Engineer: The target is an acetyltransferase from an unclassified Geminocystis, possibly just one domain of it: MSEVVNKEASKAEIEEIILEMEQYRERLVNDILQMGKKIKLSQKAVDKNITEHPEIAKIDAILEHLRSQ

The starting minibinder is: MEEEEEEEEEERKLRELLEEIIEMMLERIREKLRRLLSVMKEMSESKEDEGEREEMMEEAFDIIEDIIKEMKLAIRVMRFLRRMEEKEKEKEQ

Structure prediction before any mutation:
């Protein structure tokens, strides 16, 4: 019984980090979208900037590892 | 045996990624602090337009809020990383 409670607390911590990392990712994507609008980039160029963004790529890798736990 | 090695490799990769993202978060905070100081300096030098000063003040508040949010996330990631390292040490003893 106590082991189950300990396991759930660890899961709750992981889920909290996942949620906050997802929110951080969304903010970074919105920053890219706003900059693209400001300098009038094509939608294709904006999409490429998101796909190739090194910080977003690291966040996505982190999320993949966390979600597989 | 293969499951244990696979878990250790995934944990190592996650730890490295968390360390890297922490560094990137701190650099973004540093850049936002530079922007905040620039906005504050511009406000102190400009006294002509009350509407312009109000816009600058709101920009400063937005920057501060962004810094606070990013710092809170960095703290949580650092604490999580520390717990991963403590767990690893317990396995090695």
């Amino acid at each position: 019984m106590s082991e189950v409670v300990n396991k759930e607390a660890s899961k709750a911590e992981i889920e909290e980090i996942i949620l906050e990392m997802e929110q951080y990712r969304e903010r970074l994507v919105n920053d890219i979208l706003q900059m693209g609008k400001k300098i009038k980039l094509s939608q294709k160029a904006v999409d490429k900037n998101i796909t190739e963004h090194p910080e977003i790529a690291k966040i996505d890798a982190i999320l993949e590892h966390l979600r597989s736990q | 045996m293969e499951e244990e090695e696979e878990e250790e490799e995934e944990e190592r990769k996650l730890r490295e990624l968390l360390e890297e993202i922490i560094e990137m978060m701190l650099e973004r905070i540093r850049e936002k602090l530079r922007r905040l100081l620039s906005v504050m300096k511009e406000m102190s030098e400009s006294k002509e337009d009350e509407g312009e000063r109000e816009e600058m003040m709101e920009e400063a508040f937005d920057i501060i809020e962004d810094i606070i949010k990013e710092m809170k996330l960095a703290i949580r990631v650092m604490r999580f990383l520390r717990r991963m390292e403590e767990k690893e040490k317990e396995k090695e003893q």

The structures and effects here all come from prediction, with no binding measured.

Engineer: Binder Arg28, in the first helix, hydrogen-bonds to target Tyr24, touches Leu28 and forms a salt bridge with Asp31. Should I prioritize R28T?

Analyst: Yes, predicted binding rises, so we keep it. Thr28 hydrogen-bonds to target Glu55, while binder Lys32 takes over pairing with Asp31. Binder Glu70 also stops crowding the like-charged Glu55, which may help.

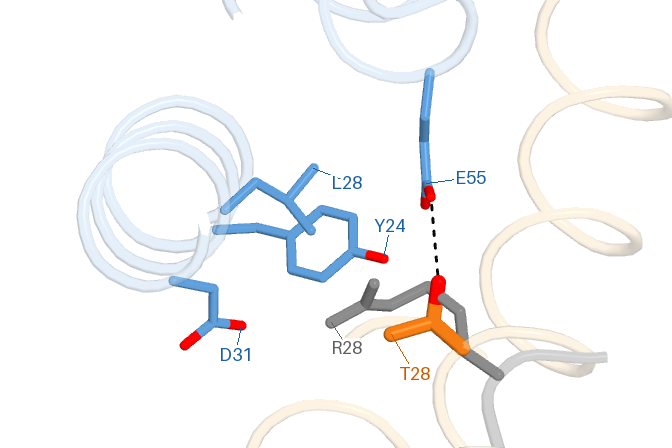
R28T beside target Tyr24, Leu28, Asp31 and Glu55, with the old side chain gray, the new one orange and target residues blue. In every panel, a dashed line is a polar contact in that particular model; a bond that most other predictions lack is treated as absent in the text.

Engineer: Binder Leu14 rests against target His65 and Leu66, and Lys69, in the second helix, against target Arg27. Does L14Y with K69R favour binding?

Analyst: The pair is predicted to disfavour it strongly. No reliable bound arrangement emerges, and this mutant can't separate the two changes.

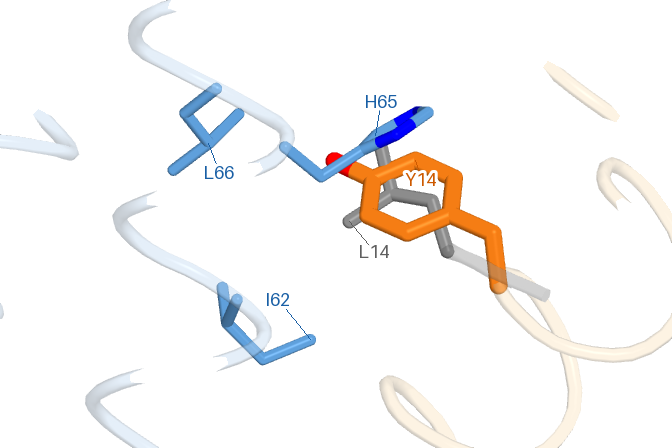
L14Y near target Ile62, His65 and Leu66.

Engineer: Binder Leu18 touches target Ile62, and Lys69 still meets Arg27. Does the L18M and K69I mutant bind more or less avidly than the best design so far?

Analyst: Less avidly, in the prediction. Met18 reaches target Ile17 and Leu66 as well as Ile62, and Ile69 stays against Arg27. However, salt bridges from binder Lys32 to Asp31 and binder Glu70 to Arg27 disappear, perhaps outweighing the added packing.

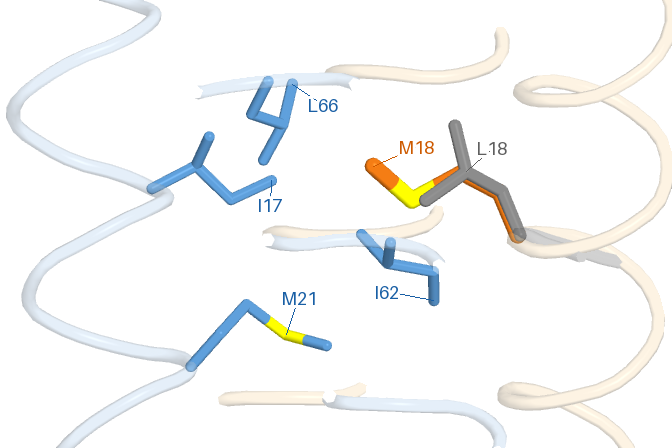
L18M among target Ile17, Met21, Ile62 and Leu66.

Engineer: Binder Glu10 lies against target His65, with a backbone hydrogen bond, while Gly51 has no lasting target contact. Do E10W and G51K make a weaker binder?

Analyst: A stronger one, by prediction, and both are carried forward. Trp10 spreads across target Ile14, His65, Leu66 and Gln69 and adds hydrogen bonding to His65. Lys51 makes no steady contact, so the broad ring covering nonpolar surface is the likelier cause, though it isn't tested alone.

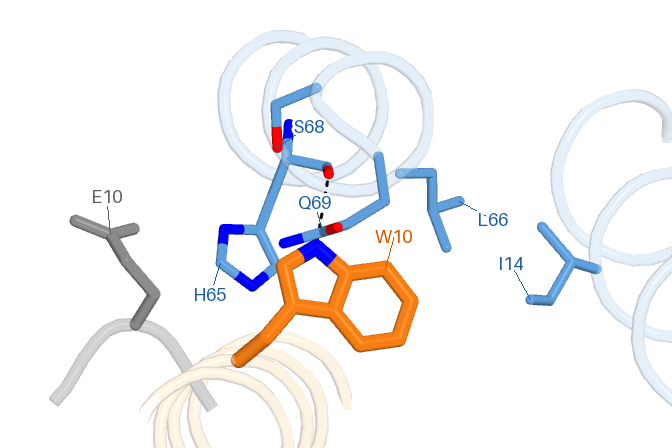
E10W with target Ile14, His65, Leu66, Ser68 and Gln69.

Engineer: Should I prioritize L14Y alone, replacing the binder leucine that sits on target His65 and Leu66?

Analyst: No, predicted binding falls sharply, and no trustworthy complex forms. Tyrosine is probably too bulky or too polar here, which could also account for the result with K69R.

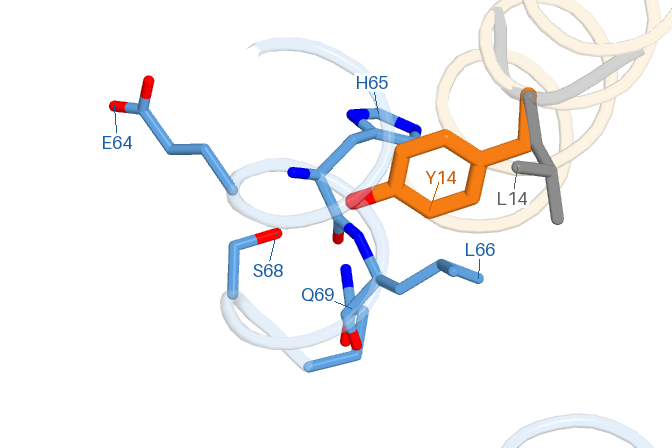
L14Y laid onto the earlier design's pose, near target His65, Leu66 and Gln69.

Engineer: Binder Glu20 forms a salt bridge with target Lys58, and Ile21 nestles against target Glu55, Lys58, Ile59 and Ile62. Do E20R and I21L favour binding?

Analyst: They disfavour it in the model. Arg20 puts a positive charge beside Lys58, while Leu21 gains target Met21 but loses Glu55 and Ile59. I suspect the attraction turned repulsion, though both changes could contribute.

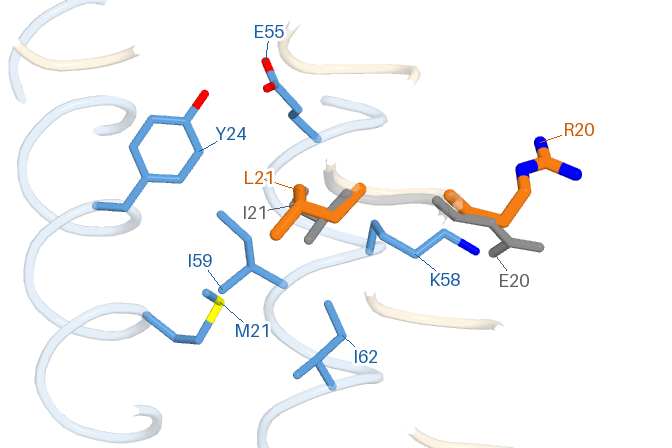
E20R and I21L with target Met21, Glu55, Lys58, Ile59 and Ile62.

Engineer: Binder Glu31, in the first helix, has no stable contact with the target. Is E31M more or less avid?

Analyst: About equally avid, as modelled. Met31 doesn't engage the target either, so we keep glutamate.

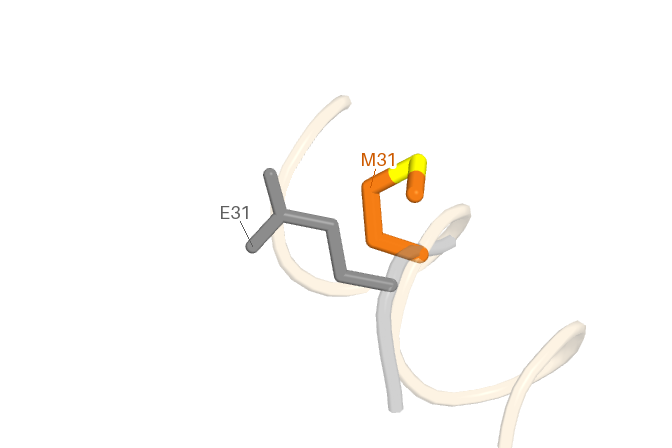
E31M, with no target residue close enough to draw.

Engineer: Binder Leu17 covers target Ala61, Ile62 and His65. Does L17A weaken binding?

Analyst: Yes, predicted binding is far weaker. Ala17 touches only Ile62, and its lone methyl group probably leaves a gap in the hydrophobic packing.

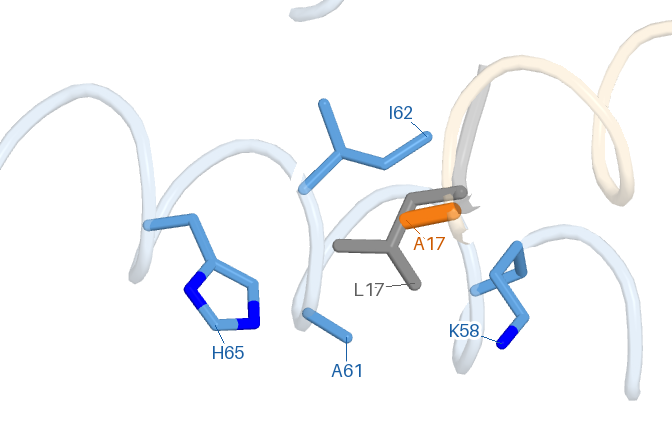
L17A facing target Lys58, Ala61, Ile62 and His65.

Engineer: Binder Trp10 covers target Ile14, His65, Leu66 and Gln69, and Met25 touches target Tyr24. Is W10K with M25Y worth prioritizing?

Analyst: No, expected binding drops steeply, with no dependable placement on the target. Losing the tryptophan ring or crowding Tyr24 could each be responsible.

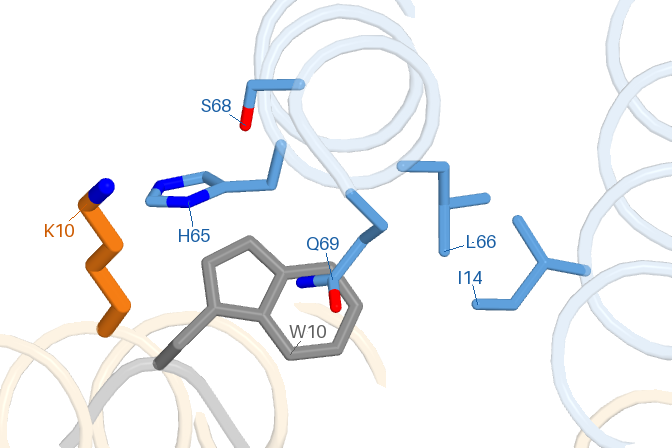
W10K near target Ile14, His65, Leu66 and Gln69.

Engineer: Binder Leu18 leans on target Ile62, while Asp66, in the second helix, only grazes target Arg27. Do L18H and D66A favour binding?

Analyst: The prediction is heavily against them and yields no convincing complex. A polar histidine against Ile62 seems the likelier problem, but neither change is isolated.

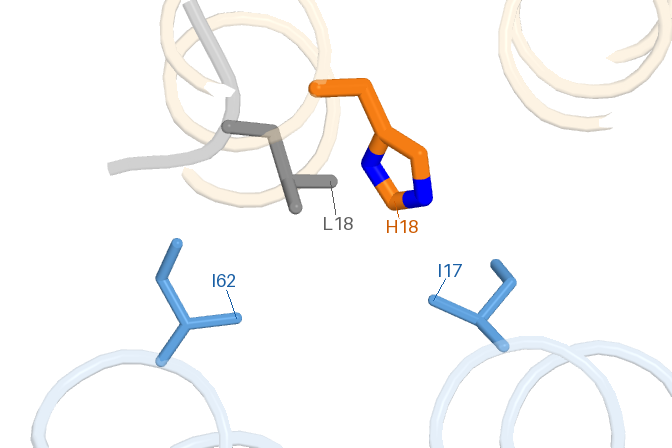
L18H near target Ile17 and Ile62.

Engineer: Binder Met24 lies across target Pro54, Glu55 and Lys58. Does M24R bind more or less avidly?

Analyst: Much less avidly, the model says. Arg24 touches only Glu55 and forms no salt bridge with it. Methionine's uncharged chain presumably suits this patch better than a positive group near Lys58.

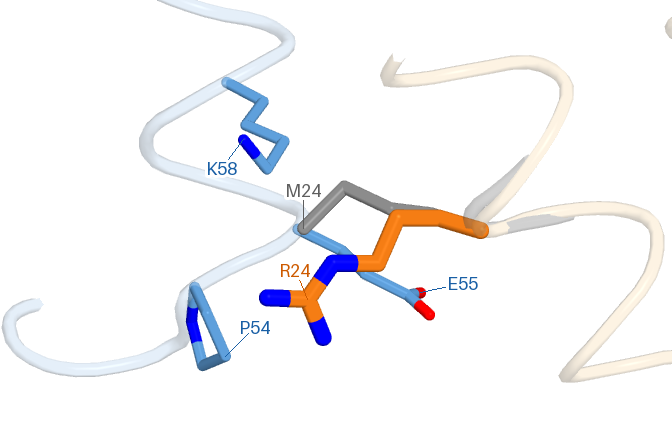
M24R beside target Pro54, Glu55 and Lys58.

Engineer: In the binder's second helix, Glu70 touches and hydrogen-bonds to target Tyr24 and pairs with Arg27, while Arg76 pairs with target Glu20. Do E70T and R76K weaken binding?

Analyst: They strengthen predicted binding, and both join the best design so far. Thr70 stays against Tyr24 and hydrogen-bonds to Arg27. Lys76 touches target Ile17 and bridges to both Glu16 and Glu20. Binder Asp66 now pairs with Arg27, and Lys32 again with Asp31. Better charge pairing may explain the gain, though I can't credit either change alone.

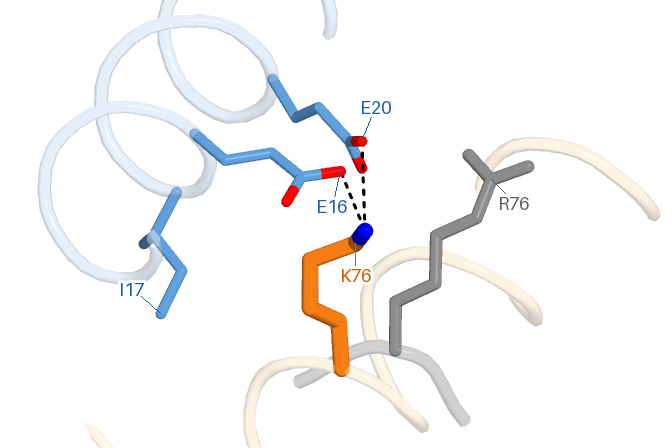
R76K with target Glu16, Ile17 and Glu20.

Engineer: Binder Leu14 contacts target His65 and Leu66, and Arg83 forms a salt bridge with target Glu13. Should I prioritize L14K with R83I?

Analyst: No, computed binding falls. Lys14 trades its packing for a hydrogen bond to target Gln69, and Ile83 hardly reaches Glu13. Binder Trp10 also loses hydrogen bonds to target His65 and Ser68, so disruption around position 14 is a plausible cause.

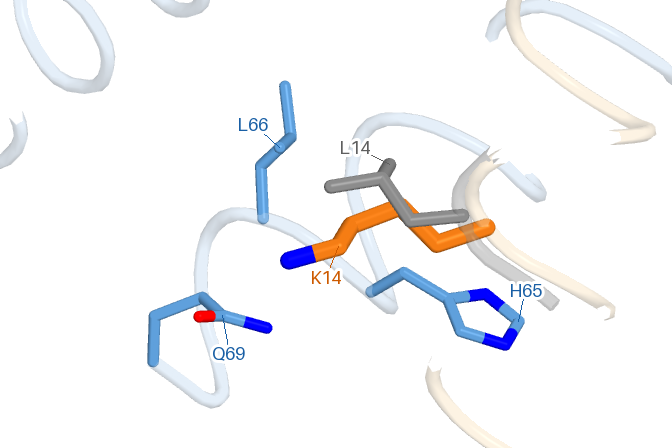
L14K near target His65, Leu66 and Gln69.

Engineer: Binder Ile21 now sits among target Met21, Lys58, Ile59 and Ile62. Does I21L alone favour binding or disfavour it?

Analyst: Neither, the prediction suggests, so isoleucine stays. Leucine reaches the same residues. That points to E20R as the trouble in the earlier pair, although the surrounding design has since changed.

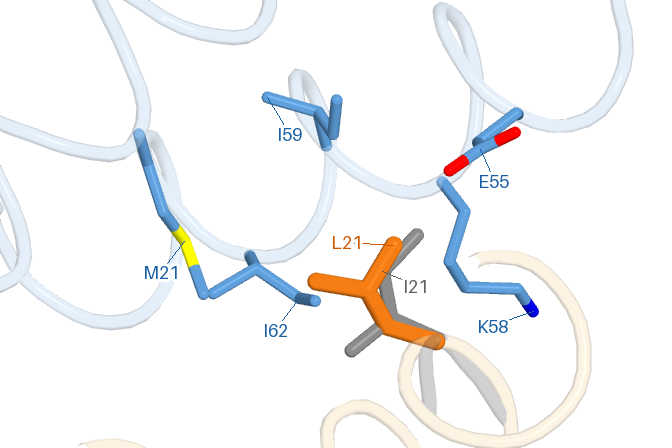
I21L among target Met21, Lys58, Ile59 and Ile62.

Engineer: Binder Arg83 pairs with target Glu13 toward the end of the second helix. Is R83E more or less avid?

Analyst: About equally avid in the model, and we don't adopt it. Glu83 sits near the like-charged Glu13, so the contacts don't explain this tolerance. It does suggest that L14K, more than R83I, caused the earlier loss.

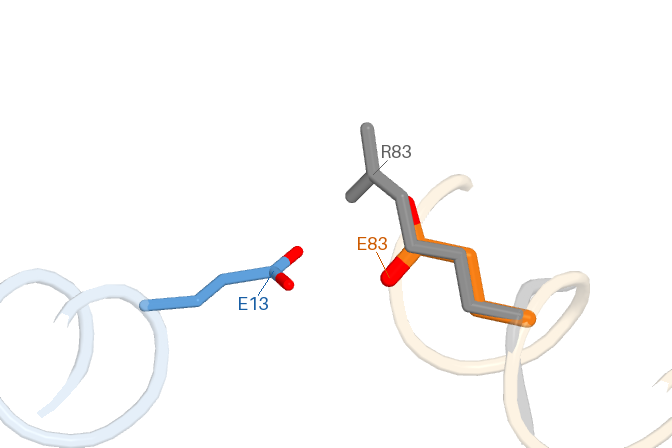
R83E beside target Glu13.

Engineer: Binder Met25 and Thr70 both touch target Tyr24, and Thr70 hydrogen-bonds to Arg27. Do M25K and T70Y make a weaker binder?

Analyst: Yes, far weaker by prediction. Lys25 gains a hydrogen bond to Tyr24 and a salt bridge to target Glu55, but Tyr70 only rests on Arg27. Binder Lys32 and Asp66 lose their salt bridges. Burying a charge or adding a bulky ring may unsettle this region.

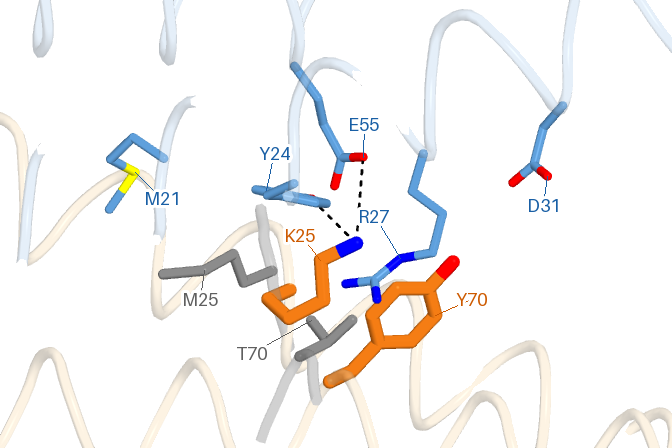
M25K and T70Y near target Tyr24, Arg27, Asp31 and Glu55.

Engineer: Should I prioritize L17M, where the binder's leucine meets target Ala61, Ile62 and His65?

Analyst: There's no particular reason to, as predicted binding is about the same. Methionine covers the same residues, apparently supplying the nonpolar bulk that alanine lacks. Leucine stays.

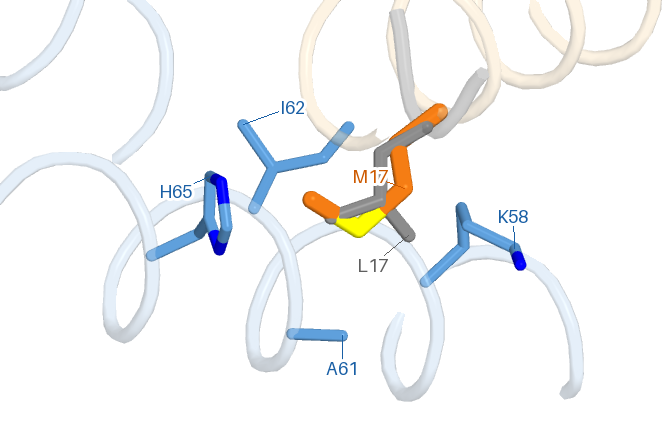
L17M facing target Lys58, Ala61, Ile62 and His65.

Engineer: Binder Gln93, in the terminal loop, has no persistent target contact. Does Q93S favour binding?

Analyst: It makes little predicted difference. Serine doesn't engage the target either, and we leave it out.

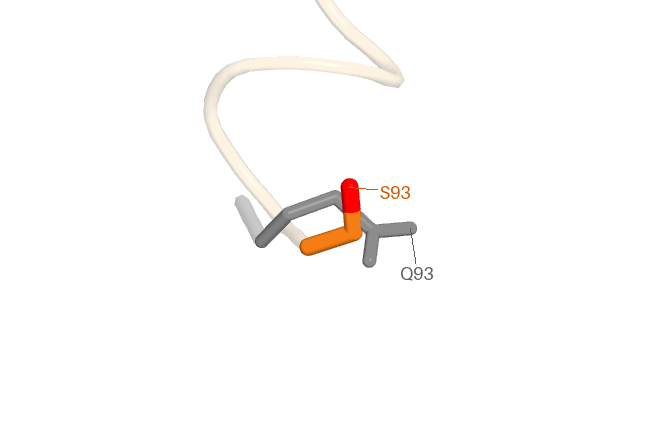
Q93S, with no target residue within drawing range.

Engineer: Binder Leu17 lies on target Ala61, Ile62 and His65, while Arg30 holds no steady contact. Is L17M with R30A more or less avid?

Analyst: About equally avid, as computed, so neither is kept. Met17 also reaches target Lys58 and binder Trp10 adds a hydrogen bond to His65, with no evident benefit. Ala30 stays out of the interface.

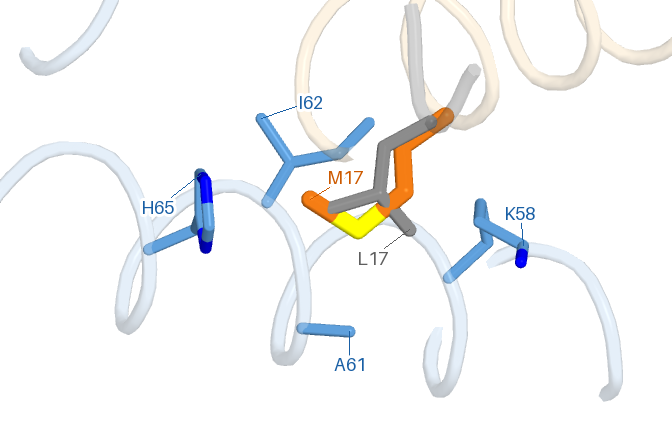
L17M alongside target Lys58, Ala61, Ile62 and His65.

Engineer: Which design comes out best overall?

Analyst: The one carrying E10W, R28T, G51K, E70T and R76K. It is predicted to bind far better than the start, with a confidently modelled interface.

Its sequence is: MEEEEEEEEWERKLRELLEEIIEMMLETIREKLRRLLSVMKEMSESKEDEKEREEMMEEAFDIIEDIIKTMKLAIKVMRFLRRMEEKEKEKEQ

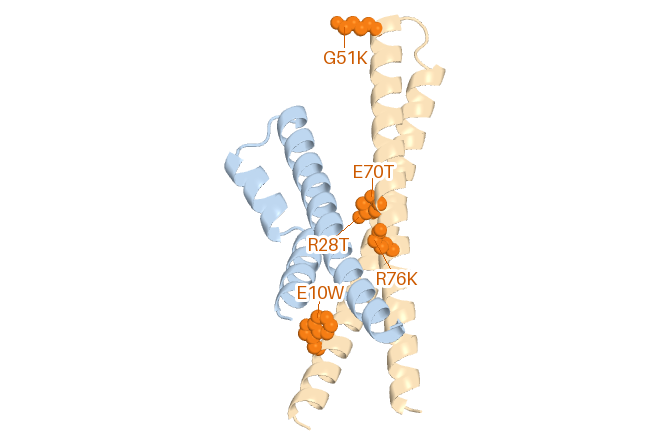
The whole final complex, with the target pale blue, the binder pale orange and side chains that differ from the start as orange spheres.

Engineer: What does this target want from a binder?

Analyst: The predictions favour a hydrophobic stripe on the binder's first helix, laid along the target from Pro54 to Gln69. That means tryptophan at 10, leucine at 14 and 18, leucine or methionine at 17, isoleucine or leucine at 21, and methionine at 24. Binder Met25, Leu73 and Phe80 extend the packing onto the target's Glu13 to Tyr24 stretch, though the last two are never varied.

Around that core, they favour threonines at binder positions 28 and 70, hydrogen-bonding to target Glu55 and Arg27, and complementary charges: binder Glu20 against target Lys58, and binder Lys76 against target Glu16 and Glu20. Several of these preferences rest on paired changes.

They argue against tyrosine at binder position 14, alanine at 17 and arginine at 24, and less certainly against lysine at 14, histidine at 18 and arginine at 20. Positions 30, 31, 83 and 93 tolerate the changes tried. Extra contacts don't guarantee better predicted binding, especially when existing packing or salt bridges are lost.